The target is a putative transcriptional activator from Rhodobacterales.

Target sequence: MRTMFEIAGRAPIFRHVPPPDLERLLQRSSVRQLDRGACVYLQGEEAHSLFVVLEGWVKTYRMTPCGNEAVVGIFTKSDSFGEEAALGNQNFVAGAEAVSQGIVLQIDAQVLTQALSGDMVLCQSVLAGAMESNRCLVEHVEQLKSHTGGQRIADFLISLCGDKSGNCTVILPYDKVLIAAWLGMKPESLSRAFRRLKAYGVTIQKDHAIIESVERLAHYADEDPAESWSAKNDCKAERCIGSN

Starting nanobody, numbered sequentially rather than by an antibody scheme: QVQLQESGGGLVQPGGSLRLSCAASGFTVSDYWMSWVRQAPGEGREWVSYIFPKTDSTYYADSVKGRFTIARDNVKNTLYLLMDSLKSDDTAVYYCARSSSNRIPLSNFDGLDVWGQGTQVTVSS

Structure prediction before any mutation:
Amino acid sequence: MRTMFEIAGRAPIFRHVPPPDLERLLQRSSVRQLDRGACVYLQGEEAHSLFVVLEGWVKTYRMTPCGNEAVVGIFTKSDSFGEEAALGNQNFVAGAEAVSQGIVLQIDAQVLTQALSGDMVLCQSVLAGAMESNRCLVEHVEQLKSHTGGQRIADFLISLCGDKSGNCTVILPYDKVLIAAWLGMKPESLSRAFRRLKAYGVTIQKDHAIIESVERLAHYADEDPAESWSAKNDCKAERCIGSN
Amino acid sequence: QVQLQESGGGLVQPGGSLRLSCAASGFTVSDYWMSWVRQAPGEGREWVSYIFPKTDSTYYADSVKGRFTIARDNVKNTLYLLMDSLKSDDTAVYYCARSSSNRIPLSNFDGLDVWGQGTQVTVSS
């Protein structure tokens, strides 16, 4: 059995907060169920809340006037989102939508802001979480600029495995179109890359991927005709998908 | 008419077990967030557990984690609370409650729109 406060306590912004203090803070929150496709907030909306995913998947995205969507974040269990606008007393710079059935903890921005003004441990924890998110964003930008589509998929799958080694099975909670958008690829290129990854021990079945060896897949993800330096274990071995 | 009726409370020795039942009428239990809430003598209400309709996810207060189990029987349209390893601190009136909202505040009980009458659980020390 799990409590929601244990799940929320793993979020980078709360990771260094003592559990009793975190529980006291978060008891003023709401639990909110989301159907797939449910709007959490709209781009440009005033930010009165931030969120932690307890179960399921949420995307953040920006829309052009022509209706084109750019996915700018993907969040799952123990990830937070919306805090940058909420803590800055600003409008959300992206929309947020549930991409699977799920559950979020909704935290009042004013409650958290008031707690920050009097709690240095909370402040340090939030700052550490912001720095981790920034590092993960830098890694994602590097991948978009320097990795092939196949390598981006490999990095994505490895990030879903977390600290696991050897055999790993991961759930793919959203369709190929969304995955391709996050990785900066067309859907047909994603399909070709999945087929190519079979040679490296990856099998896609319905809504999950079976990875025979995380180590073998990581080796492929690191292949580059030009030598590359690696920040991989700092970000790619951690869950860097959906960093705000 | 929408109603909830608890039963199964009583007197039990420390370390004992009880099963509380909550019969629902006028709605389908599996379609709603269902909760157990308790109130000890002279104290405020406390969330004990709840179960979600679509994901079947369950959540528990830290004070009961590992000892209590929330469950439902869709055939009987009944919510259960299975209580093991009971302690004197578990002495309270236990209520089942329904939410029709997709959001439940944790700081109060305003999100719960239908309540049962409650059943007394007494753990003698």

All structures here are computed, so every effect on binding is a prediction, not a measurement.

Q: What does R103E, in the binder's CDR3, do to the starting design?

A: The mutant is predicted to bind more weakly. Arg103 hydrogen-bonds to target Ser30 and lies against Ser30 and Arg32, whereas the glutamate mutant cannot be placed reliably. A shorter side chain ending in a carboxylate may cover that surface poorly.

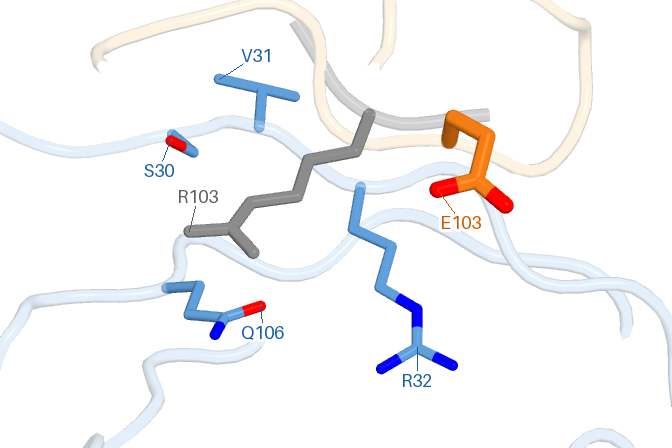
R103E, with the old side chain in gray, the new one in orange, and target Ser30, Val31, Arg32 and Gln106 in blue. In every panel, a dashed line is a polar contact in that particular model; the text follows the consensus of the predictions, so the two can differ.

Q: How does K54Y, in CDR2, fare?

A: It comes out far behind the starting design in the prediction. Lys54 forms a salt bridge with target Asp35 and touches target Gln101. Tyrosine cannot supply the charge, a plausible cause, though the mutant's binding geometry is uncertain.

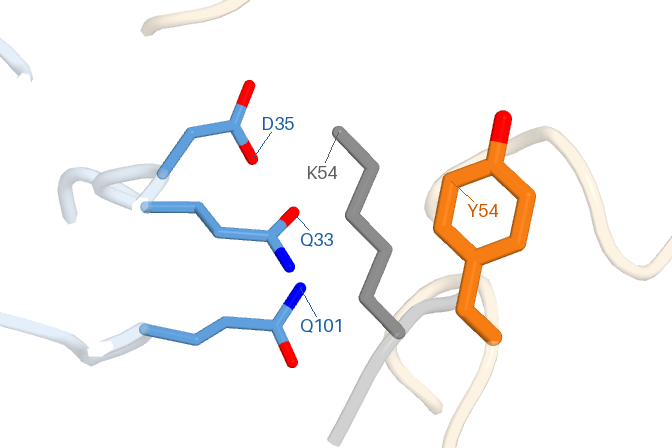
K54Y laid onto the earlier design's pose, near target Gln33, Asp35 and Gln101.

Q: What happens with R103I in CDR3?

A: This mutant outperforms the starting design in silico and becomes the running best. Isoleucine gives up the hydrogen bond to target Ser30 but still rests against Ser30 and Arg32. Together with the glutamate result, this suggests that nonpolar packing matters more here than a charged tip.

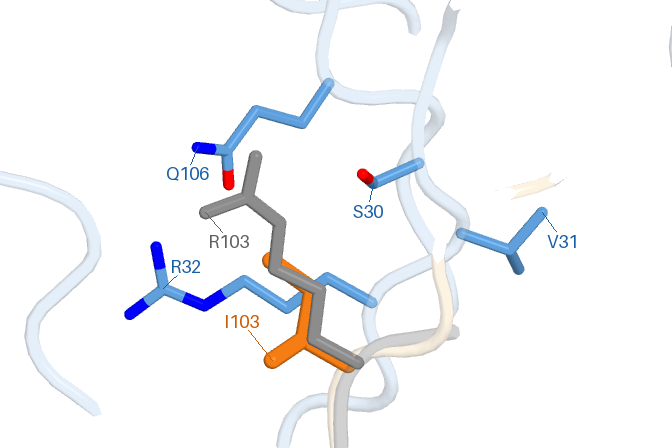
R103I beside target Ser30, Val31, Arg32 and Gln106.

Q: With R103I in place, what does P53A in CDR2 do?

A: It is predicted to improve binding and is carried forward. Pro53 leans on target Gln33, while Ala53 makes a backbone hydrogen bond to it, perhaps because removing the proline ring lets the loop adjust. Elsewhere, binder Leu106 gains contact with target Met1, binder Tyr50 leaves target Met4, and binder Lys65 loses its salt bridge to target Glu6.

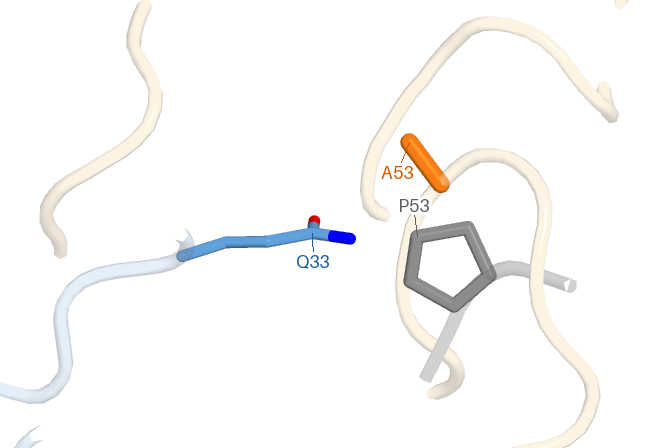
P53A next to target Gln33.

Q: How does the CDR3 mutant I104L compare with the running best?

A: It is superior by the score, and the edit stays. Both residues make the same backbone hydrogen bond with Val31, in a target strand, so the contacts do not explain the gain.

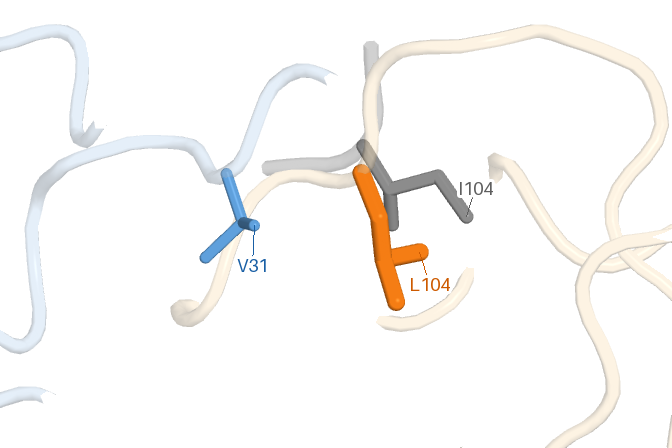
I104L alongside target Val31.

Q: What is the effect of A53Y in CDR2?

A: The mutant underperforms in silico, so Ala53 remains. Tyrosine packs against target Gln33 and hydrogen-bonds to target Asp35, but the backbone bond to Gln33 disappears. Since proline also lacks that bond, it may be worth more than the added side-chain contacts.

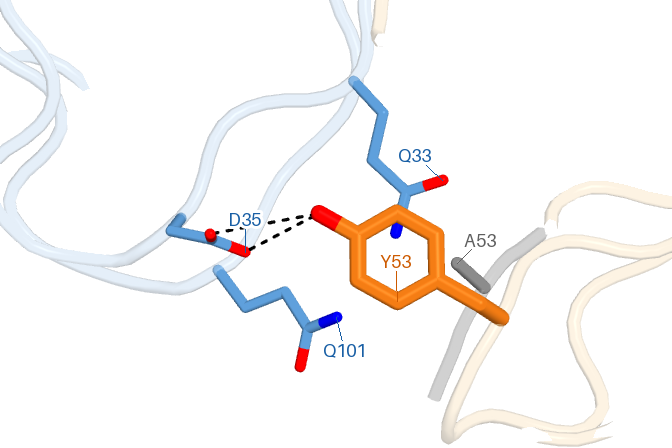
A53Y with target Gln33, Asp35 and Gln101.

Q: What follows when Y59F removes a hydroxyl from CDR2?

A: The mutant is predicted to bind more tightly and becomes the running best. Tyr59 contacts target Met4, while Phe59 also reaches target Ile7, Leu54 and Ile103. Without its polar hydroxyl, the ring probably settles more easily into this hydrophobic patch between helix and strands.

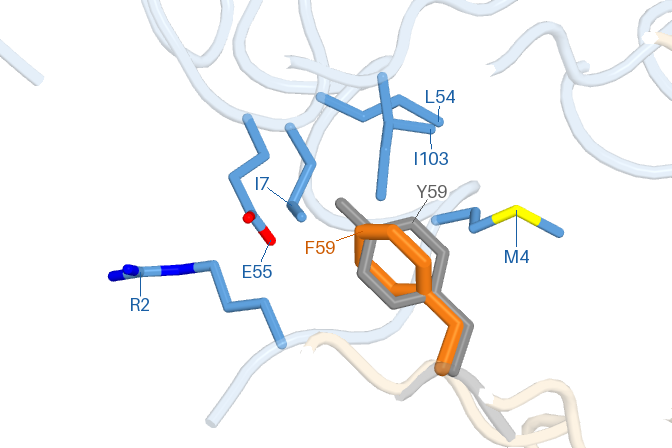
Y59F among target Met4, Ile7, Leu54 and Ile103.

Q: How does P105Y, in CDR3, turn out?

A: It is far inferior by the score and is dropped. Pro105 only grazes target Ser29 and Ser30. Tyrosine sits against Ser30, while binder Ile103 loses its own contact there. The large ring may displace that neighbor, and the loop may also miss proline's rigidity.

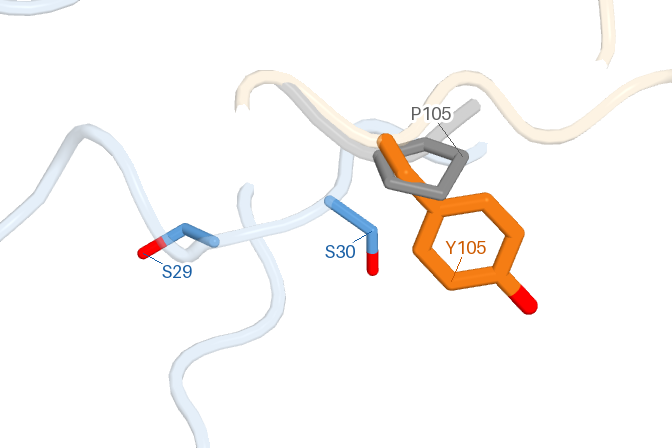
P105Y near target Ser29 and Ser30.

Q: What follows when F52Y adds a hydroxyl to CDR2?

A: The edit is predicted to impair binding greatly, so Phe52 stays. Phenylalanine lies against target Val31, Gln33 and Ile103, and tyrosine loses the Gln33 contact. Binder Trp47, Phe59 and Ile103 also part from target Met4, Ile103 and Ser30, respectively, although binder Phe59 picks up target Thr3 and binder Asn102 gains packing with target Gln33. Accommodating the hydroxyl seems to disturb a closely fitted, largely nonpolar region.

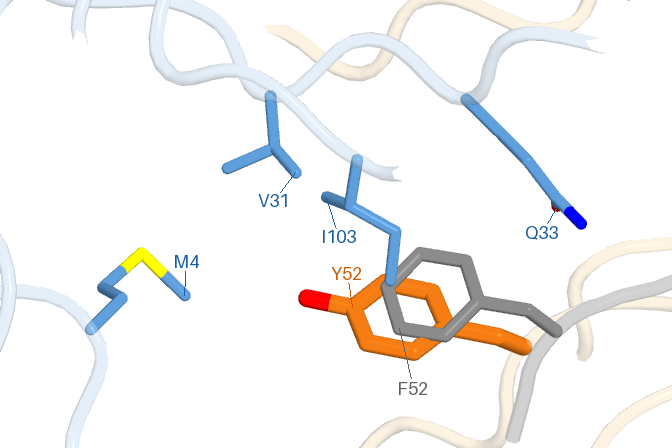
F52Y amid target Met4, Val31, Gln33 and Ile103.

Q: Where does S57R, in CDR2, stand against the running best?

A: It comes out far behind in the prediction and is not kept. Ser57 hydrogen-bonds to target Glu55, and arginine replaces this with packing and a salt bridge. However, binder Phe59 loses target Ile7. In the framework, Asp62 trades target Thr3 for a salt bridge with target Arg2, and Trp47 gains target Met1. The long side chain may shift the binder at a cost that the new charge pairs cannot repay.

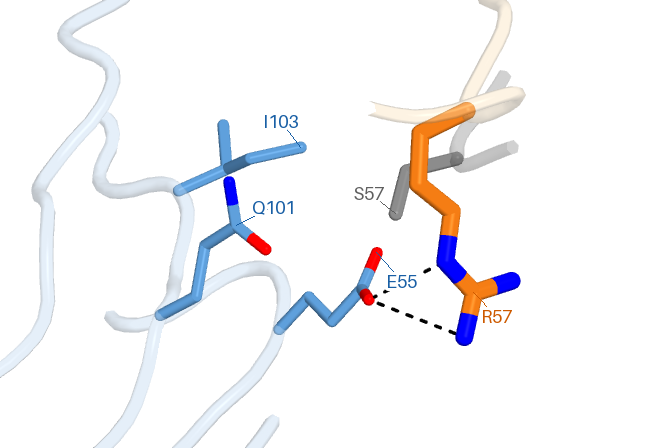
S57R beside target Glu55, Gln101 and Ile103.

Q: What does N102D do in CDR3?

A: The mutant is predicted to bind much more weakly, leaving Asn102 in place. Asparagine bonds to the backbone of target Gln33 through both its backbone and its side chain. Aspartate keeps the backbone pairing and still bonds to and touches Gln33, but it puts a negative charge near target Asp35, so repulsion is a likely cause. Binder Thr55 and Asp62 also lose target Gln101 and Thr3, respectively.

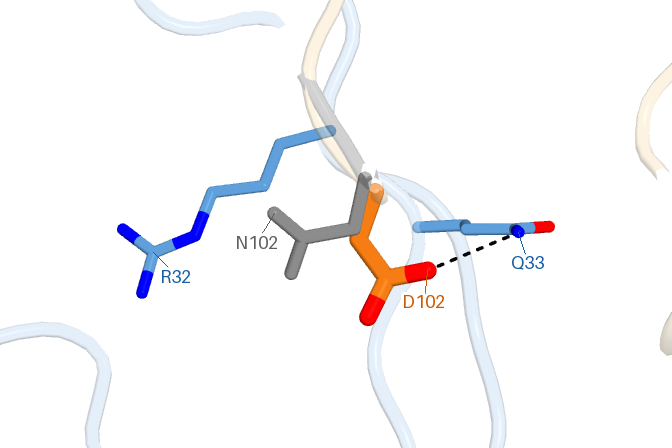
N102D with target Arg32 and Gln33.

Q: How does the CDR3 edit L106Q fare?

A: It underperforms by a wide margin in silico and is discarded. Leu106 nestles among target Met4, Phe5, Gln27, Ser29 and Val31, and its backbone pairs with that of Ser29. No dependable arrangement emerges for the mutant, but a polar amide presumably suits this partly hydrophobic pocket poorly.

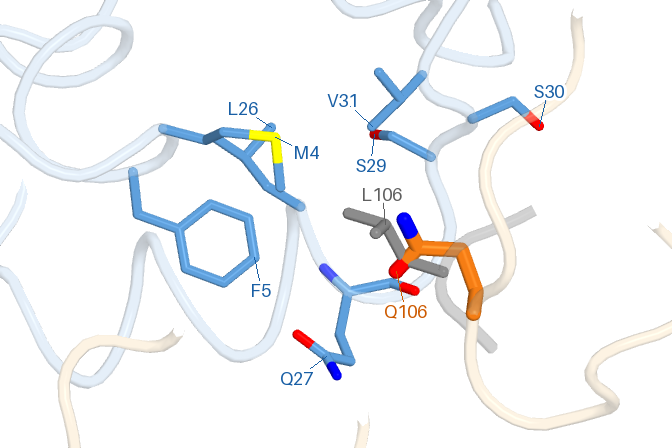
L106Q laid onto the earlier design's pose, among target Met4, Phe5, Gln27, Ser29 and Val31.

Q: What about L104W, in the same loop?

A: By the score it is far inferior, and Leu104 stays. Leucine pairs its backbone with target Val31, while the tryptophan mutant has no trustworthy placement. Its ring may be too bulky for a site that accepts isoleucine and leucine.

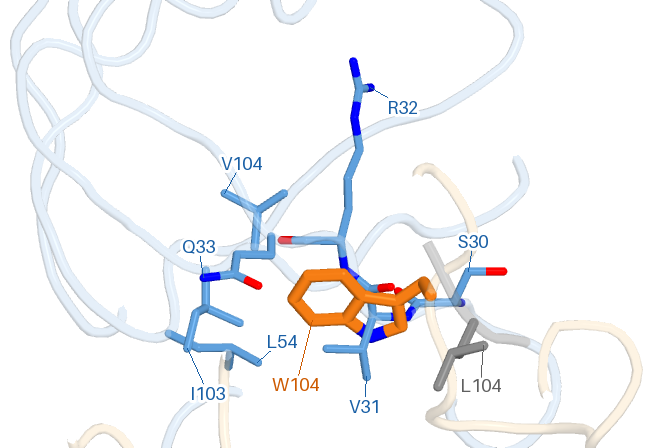
L104W laid onto the earlier design's pose, near target Val31, Gln33, Leu54 and Ile103.

Q: What is the result of L106F in CDR3?

A: Much weaker binding is predicted, so the running best is unchanged. Phenylalanine keeps the backbone bond to target Ser29, still touches target Met4, Gln27 and Val31, and adds target Leu105. It loses leucine's packing with Phe5 and Ser29, and binder Trp33 loses target Gln33. Taken with the glutamine mutant, this suggests that the pocket selects for shape as well as hydrophobicity.

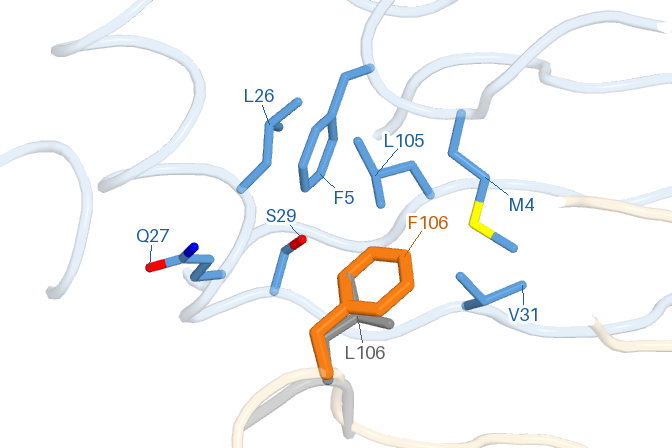
L106F among target Met4, Phe5, Gln27, Ser29, Val31 and Leu105.

The best design overall combines P53A, Y59F, R103I and I104L. It comes out far ahead of the starting design in the prediction, and its interface is modeled with confidence.

Final sequence: QVQLQESGGGLVQPGGSLRLSCAASGFTVSDYWMSWVRQAPGEGREWVSYIFAKTDSTFYADSVKGRFTIARDNVKNTLYLLMDSLKSDDTAVYYCARSSSNILPLSNFDGLDVWGQGTQVTVSS

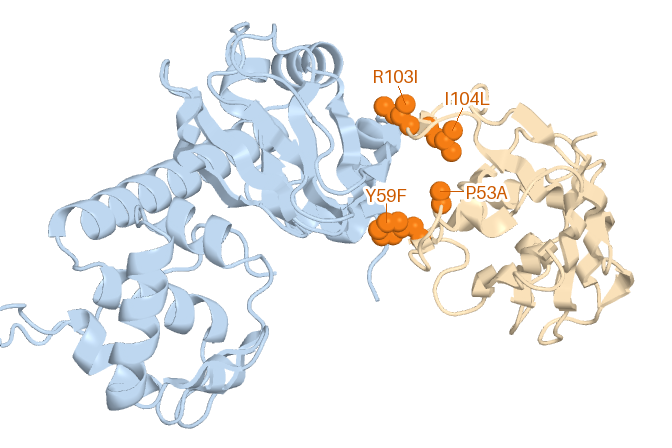
The whole final complex, with the target in pale blue, the binder in pale orange, and the side chains that differ from the start as orange spheres.

Against this target, the predictions favor a CDR3 that pairs with the target's backbone, with binder Asn102, Leu104 and Leu106 bonding to target Gln33, Val31 and Ser29. Along that loop they prefer a neutral amide at 102, a nonpolar side chain at 103, proline at 105, and leucine at both 104 and 106. In CDR2 they favor phenylalanine at 52 and 59 to cover the target's hydrophobic surface, small residues at 53 and 57 that hydrogen-bond to target Gln33 and Glu55, and lysine at 54 opposite target Asp35.

They disfavor acidic residues at binder positions 102 and 103, hydroxyls on the rings at 52 and 59, and a polar or aromatic replacement at 106. They also weigh against tyrosine at 53, 54 or 105, arginine at 57 and tryptophan at 104, even where the larger side chain makes new contacts.